Student: A lone tryptophan stands out among the residues at this site on our target, a bacterial gamma-butyrobetaine hydroxylase-like N-terminal domain-containing protein. The binder is a nanobody, and each chain is numbered sequentially.

Target: MDARYKPVSVDVSNSEQLFKVEWGDGHVTELSLFGLRKNCPCVTCRGGHSEMGKYEPELFRIKPTRTYEIVKAEPVGNHALKITWNDGHNAGMYRWQLIRDMDEAVQKLSEKKEE

Starting nanobody: QVQLQESGGGLVQAGGSLRLSCAASGGTSVLFAMAWFRQAPGKAREFAAGIDLFYDTTDYEDSVKGRFTISRDNAKNTMYLQMNSLKPEDTAVYYCAATNTWSPYGIRREDNYKYWGKGTQVTVSS

Backbone model:
């Protein structure tokens, strides 16, 4: 597995509303829980099979309209994380590659805005 | 903020048993590990037993393996340490610890743990 997508540390803080991953290449991802919930990859949250694989990195950068809390996070094999949210939603399997890709997309948005 | 409260410590004769409890309250953070550390008089605090809550695996220091059993009640957010066949060298203050950070091989590391109880005394007389 590519070190860029291998988690070596996972930190979930409902009080800080942050999801953090340290990767095997030394990079640290820091994503808002609001953005993570709104970008749940399941078919229902995406709006159908044709919308699978799509995400909106800008949702990680806006002021949350509500809070979401993670009540459980559990591994699925070595490739994904299943998250159970306090609104009862648990259908999302977040591939580690997806999490890293979303983080990199958020970073690109920040770079563009500074220009 | 997660708060940890130990109970179940006390005085017991060698060969006896005790069950420690650690109740977690006050926070909403996902806990990825919980552990018991112990500090004998004049010694450094050391790992005794722990649970990786991410993979649901347990780990034990060699000196307690086979005598101590760690478990957790997920519904109550409470960890237990069943201590059997106690020896005088098990005399120590036992601390409950927890963290919302998961990492490989982090379960034994004292500096991985963010939340600590005040400790409970276990004394094993000969």
């Amino acid at each position: 597995m590519d070190a860029r997508y291998k988690p070596v540390s996972v930190d979930v803080s409902n009080s800080e509303q942050l999801f953090k991953v340290e990767w095997g290449d030394g990079h640290v991802t820091e994503l808002s829980l609001f953005g993570l919930r709104k970008n749940c990859p399941c078919v229902t949250c995406r709006g159908g099979h044709s919308e699978m694989g799509k995400y909106e990195p800008e949702l990680f950068r806006i002021k949350p309209t509500r809070t979401y809390e993670i009540v459980k996070a559990e591994p699925v094999g070595n490739h994904a994380l299943k998250i159970t949210w306090n609104d009862g939603h648990n259908a999302g399997m977040y591939r580690w590659q997806l999490i890293r890709d979303m983080d990199e997309a958020v970073q690109k948005l920040s770079e563009k805005k500074e220009e | 903020q997660v708060q940890l409260q130990e109970s179940g410590g006390g005085l017991v004769q060698a060969g006896g048993s005790l069950r420690l409890s650690c109740a977690a309250s006050g926070g909403t953070s996902v806990l990825f590990a919980m552990a018991w550390f112990r500090q004998a008089p004049g010694k450094a605090r050391e790992f005794a037993a722990g649970i990786d809550l991410f993979y649901d695996t347990t780990d034990y220091e060699d000196s307690v393996k086979g005598r101590f059993t760690i478990s957790r009640d997920n519904a109550k957010n409470t960890m237990y340490l069943q201590m059997n066949s106690l020896k005088p060298e098990d005399t120590a203050v036992y601390y409950c610890a927890a963290t919302n950070t998961w990492s490989p091989y982090g379960i034994r590391r004292e500096d991985n743990y963010k939340y600590w109880g005040k400790g409970t005394q276990v004394t094993v007389s000969s």

Tutor: That is the target's W96, near the strand carrying A73 and P75. A second strand runs from V8 to S13. All structures and outcomes here are computed, and none is confirmed by experiment. Each design is compared with the reference, the best so far.

Student: In the binder's CDR2, F54 rests against the target's A73, E74, P75 and L81. What does F54L do?

Tutor: It underperforms in silico. Leucine keeps only P75, probably because it cannot cover this largely nonpolar patch. Elsewhere, binder T28 gains a hydrogen bond to target E69, while binder N100 loses one to target D11.

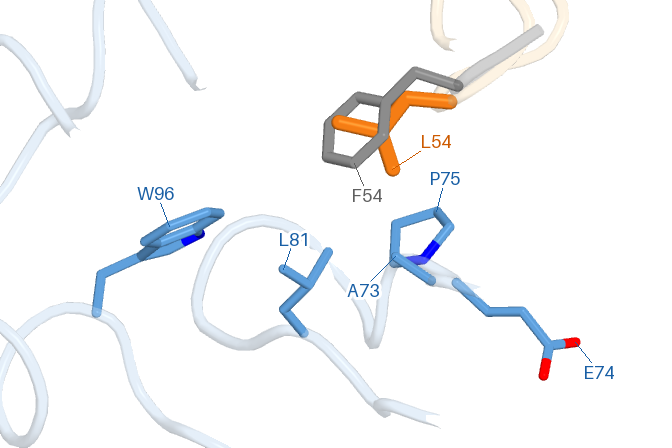
F54L beside target A73, E74, P75, L81 and W96, with the old side chain gray, the new one orange and target residues blue. These views use one predicted model apiece and draw its polar contacts as dashes; the discussion ignores those that don't recur across predictions.

Student: F32 in CDR1 packs against target V10, V12 and A73. And F32L?

Tutor: This design outperforms the start in silico and becomes the reference. Leucine only grazes those residues, so the contacts don't explain the gain.

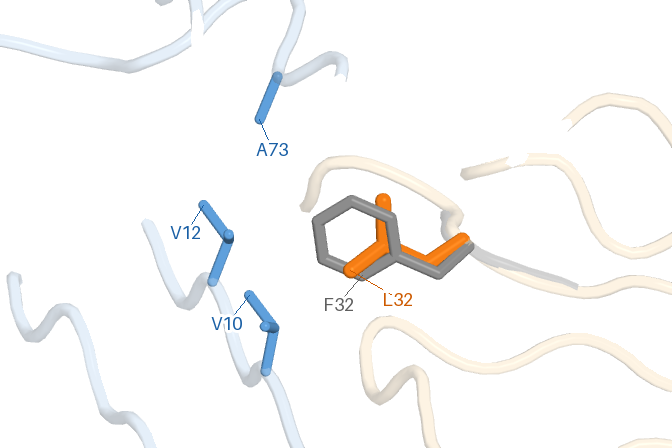
F32L with target V10, V12 and A73.

Student: N100 in CDR3 hydrogen-bonds to target D11 and the backbone of V12. What about N100D?

Tutor: It is predicted to destabilize the complex greatly, and no reliable pose emerges. Aspartate probably repels D11, and it lacks the amide that lets asparagine donate hydrogen bonds.

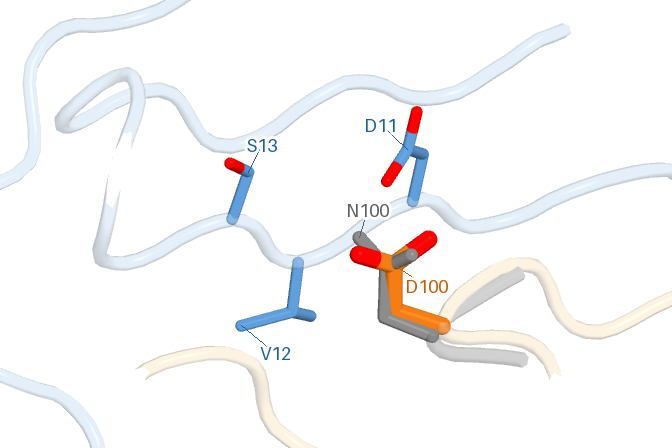
N100D with target D11, V12 and S13.

Student: Further along, W102 packs on target V10 and pairs with its backbone, while S103 touches S9. How does W102Y+S103M fare?

Tutor: Far below the reference in silico, with no dependable binding geometry. Losing tryptophan's broad ring may matter, but the two effects cannot be separated.

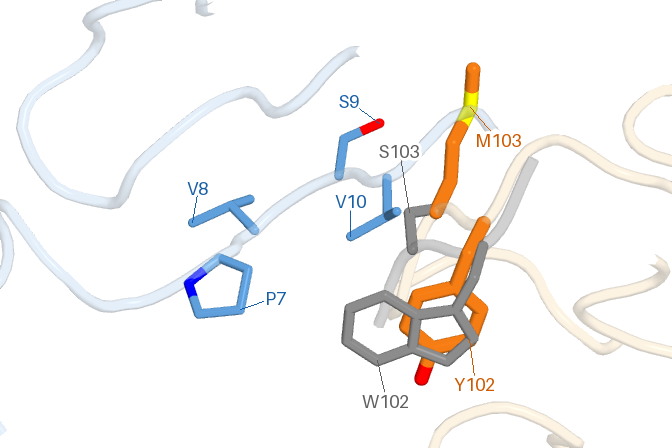
W102Y+S103M with target P7, V8, S9 and V10.

Student: L32S+N100R replaces the leucine brushing target V10, V12 and A73, and the asparagine bonded to D11 and V12. What happens?

Tutor: A large destabilization is predicted, and the binder's placement is uncertain. Either substitution could be responsible.

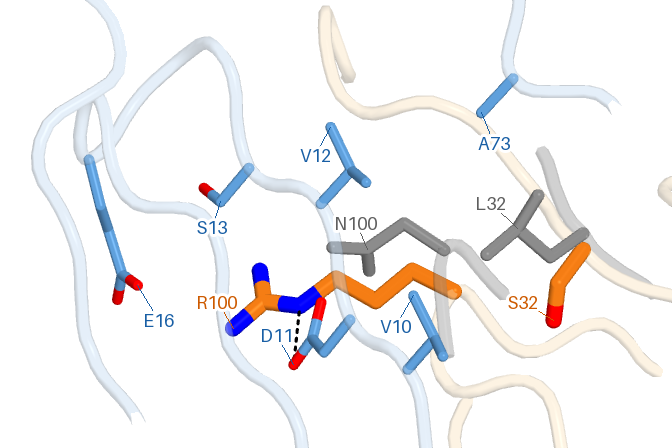
L32S+N100R with target V10, D11, V12, S13, E16 and A73.

Student: And N100R alone, replacing that same partner of D11 and V12?

Tutor: It underperforms in silico, though less severely, suggesting that L32S added to the loss. Arginine forms salt bridges with target D11 and E16 and touches S13, but approaches the like-charged K20 and loses the V12 bonds. Asparagine's short, neutral amide seems to fit better than either charge.

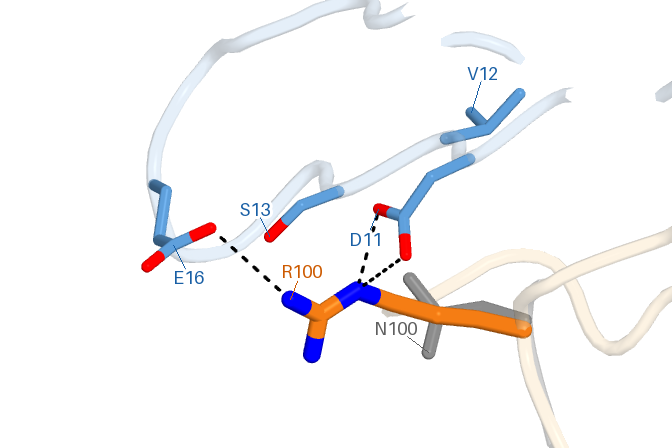
N100R with target D11, V12, S13 and E16.

Student: In the reference, F54 contacts target A73, P75, L81 and W96. What about F54V?

Tutor: The complex is predicted to be much less stable, with no trustworthy pose. Valine is shorter still than leucine, supporting the idea that this patch needs a large side chain.

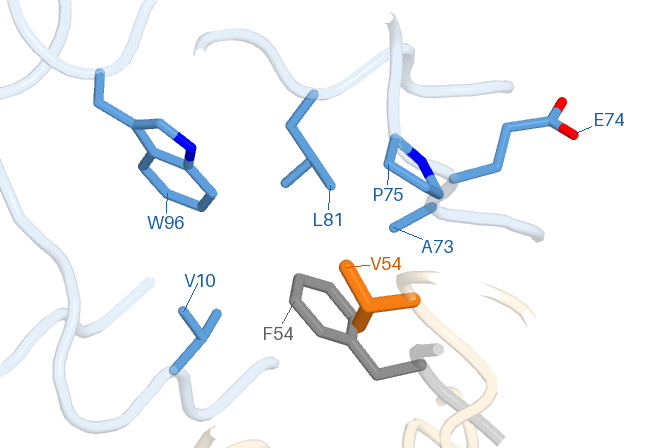
F54V with target V10, A73, E74, P75, L81 and W96.

Student: Binder V30 nestles against target V12, I70 and V71, and binder Y55 lies on P75. How does V30Y+Y55I compare?

Tutor: It underperforms in silico. Tyrosine 30 trades I70 for K72 and A73, hydrogen-bonding to the A73 backbone, while isoleucine 55 hardly reaches P75. Either shift in packing might outweigh the new bond.

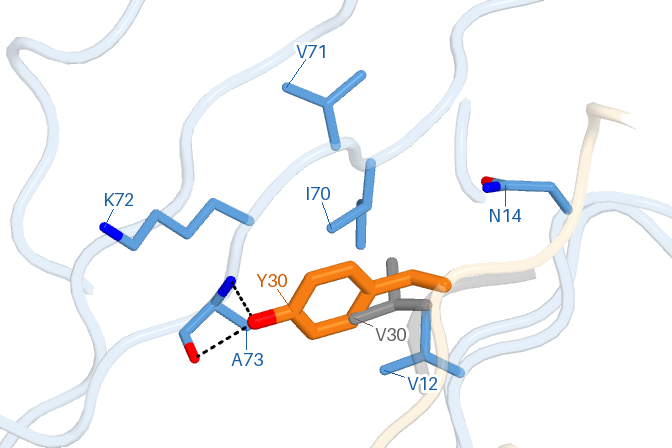
V30Y with target V12, N14, I70, V71, K72 and A73.

Student: Y55Q+S103W changes the residues lying on target P75 and S9, respectively. What is the result?

Tutor: The pair is predicted to destabilize the complex. Glutamine makes no lasting contact, and tryptophan still reaches only S9. Aromatic rings stack well on proline, so losing Y55 may be costly, though neither design isolates it.

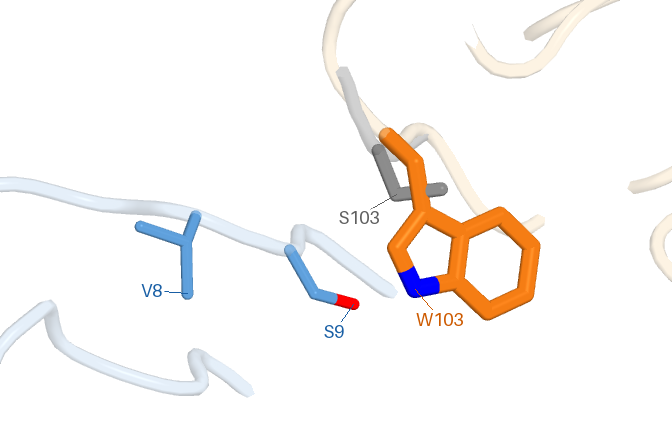
S103W with target V8 and S9.

Student: What about S103E, at that same contact with S9?

Tutor: It underperforms by a wide margin in silico. Glutamate still packs on S9, so the contacts offer no explanation. Repulsion from the target's acidic D11 or E22 is one possibility.

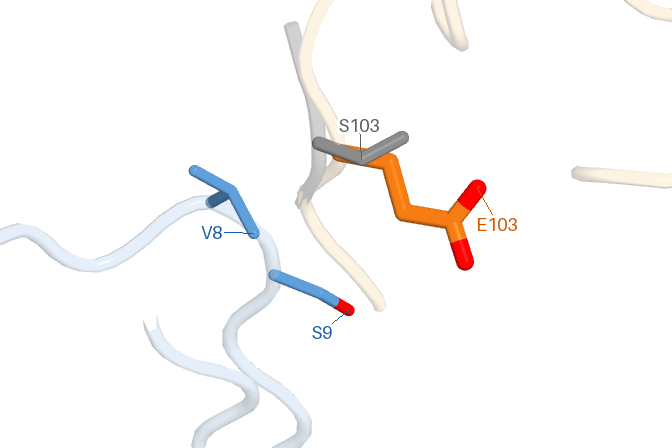
S103E with target V8 and S9.

Student: Back in CDR1, S29 just skims target N14. What does S29E do?

Tutor: It is predicted to stabilize the complex substantially and joins F32L in the reference. Glutamate packs against S13 and N14, and hydrogen-bonds to the N14 and S15 backbones and the S15 side chain. Its longer reach and carboxylate probably suit this loop's hydrogen-bond donors. Binder W102 also gains contact with target P7.

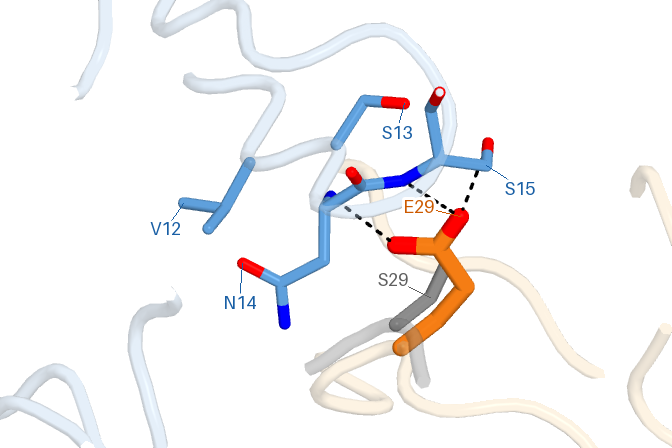
S29E with target V12, S13, N14 and S15.

Student: In CDR3, P104 lightly touches target V8, and Y105 has no consistent partner. And P104R+Y105R?

Tutor: The pair outperforms the reference in silico, and both are carried forward. R104 packs on target K6 and V8, despite K6's like charge, and hydrogen-bonds to the P7 and V8 backbones. R105 forms a salt bridge with E22, while W102 loses P7. Replacing proline supplies a backbone NH, which may extend the strand pairing, but neither substitution can be credited alone.

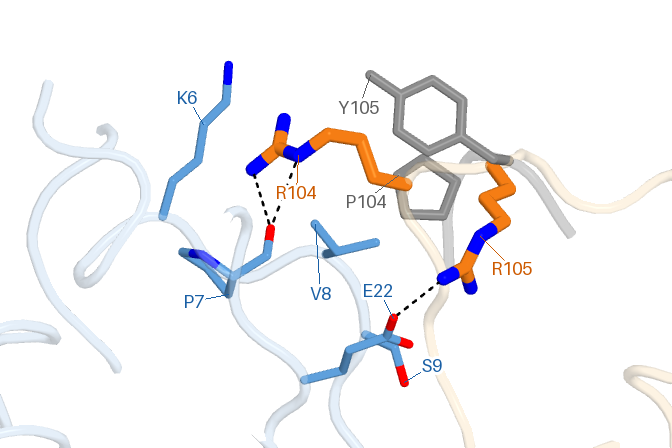
P104R+Y105R with target K6, P7, V8, S9 and E22.

Student: S103 now sits loosely against target V8 and S9. How does S103R do?

Tutor: It roughly matches the reference in silico, so serine stays. R103 forms a salt bridge with E22, but R105 loses its own and R104 loses its packing on K6. The arginines apparently just swap a partner.

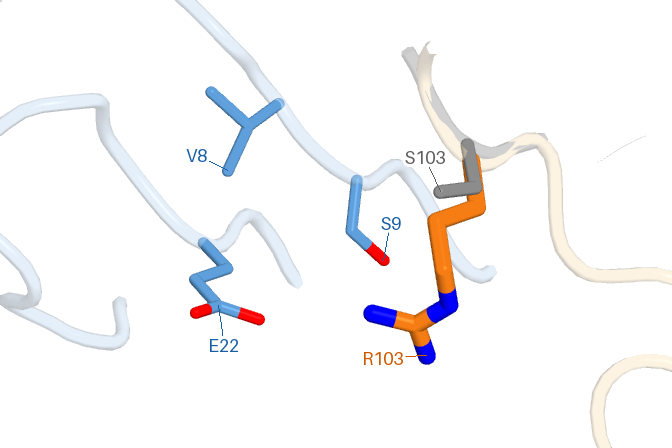
S103R with target V8, S9 and E22.

Student: W102 lies across target V8, S9 and V10, still paired with the V10 backbone. What about W102N?

Tutor: Severe destabilization is predicted, without a credible pose. Asparagine could make the same backbone bonds, so the large ring probably helps hold the loop against the strand.

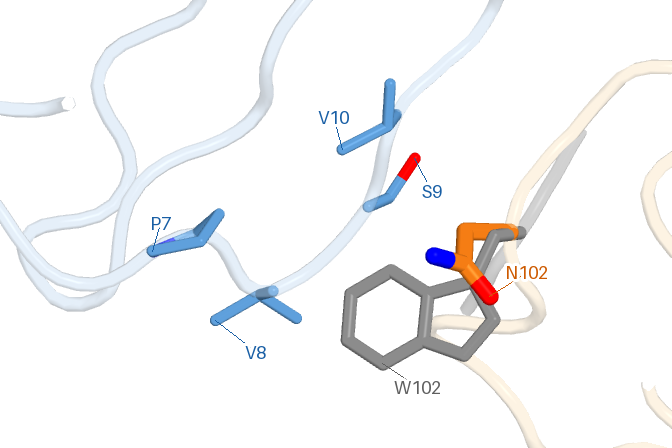
W102N laid onto the earlier design's pose, with target P7, V8, S9 and V10.

Student: L32 makes only glancing contact with target V10, V12 and A73. And L32N?

Tutor: It underperforms in silico, so leucine stays. Asparagine grazes only V10, although binder E29 gains a hydrogen bond to target S13. A polar group probably suits this nonpolar spot poorly, as serine also hinted.

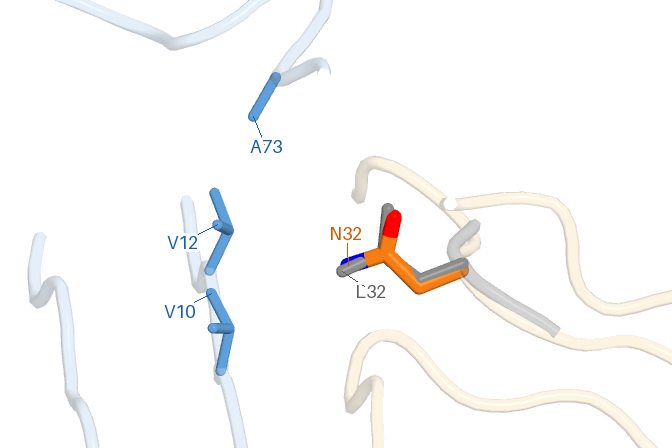
L32N with target V10, V12 and A73.

Student: Which design is best overall?

Tutor: S29E+F32L+P104R+Y105R, which far outperforms the start in silico and has a confidently predicted interface.

Final nanobody: QVQLQESGGGLVQAGGSLRLSCAASGGTEVLLAMAWFRQAPGKAREFAAGIDLFYDTTDYEDSVKGRFTISRDNAKNTMYLQMNSLKPEDTAVYYCAATNTWSRRGIRREDNYKYWGKGTQVTVSS

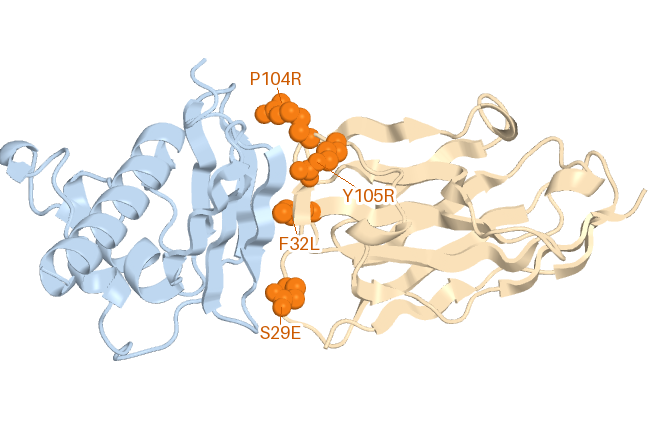
The whole final complex, target pale blue and binder pale orange, with side chains that differ from the start as orange spheres.

Student: So what does this target want from a binder?

Tutor: The predictions favor a CDR3 that pairs with the target's V8 to V12 backbone, with a neutral amide at binder position 100 and a broad ring at 102. Binder T101 and K114 engage target D11, and arginines at 104 and 105 are favored together, reaching V8 and E22.

In CDR1, they favor glutamate at 29 for the N14 and S15 loop, and a medium-sized nonpolar residue at 32. In CDR2, they favor phenylalanine at 54 against P75 and L81. Keeping V30 and Y55 looks prudent, though the evidence comes only from paired substitutions.

They argue against smaller side chains at 54 or 102, polar ones at 32, either charge at 100 and glutamate at 103. A second arginine aimed at target E22 brings no predicted gain.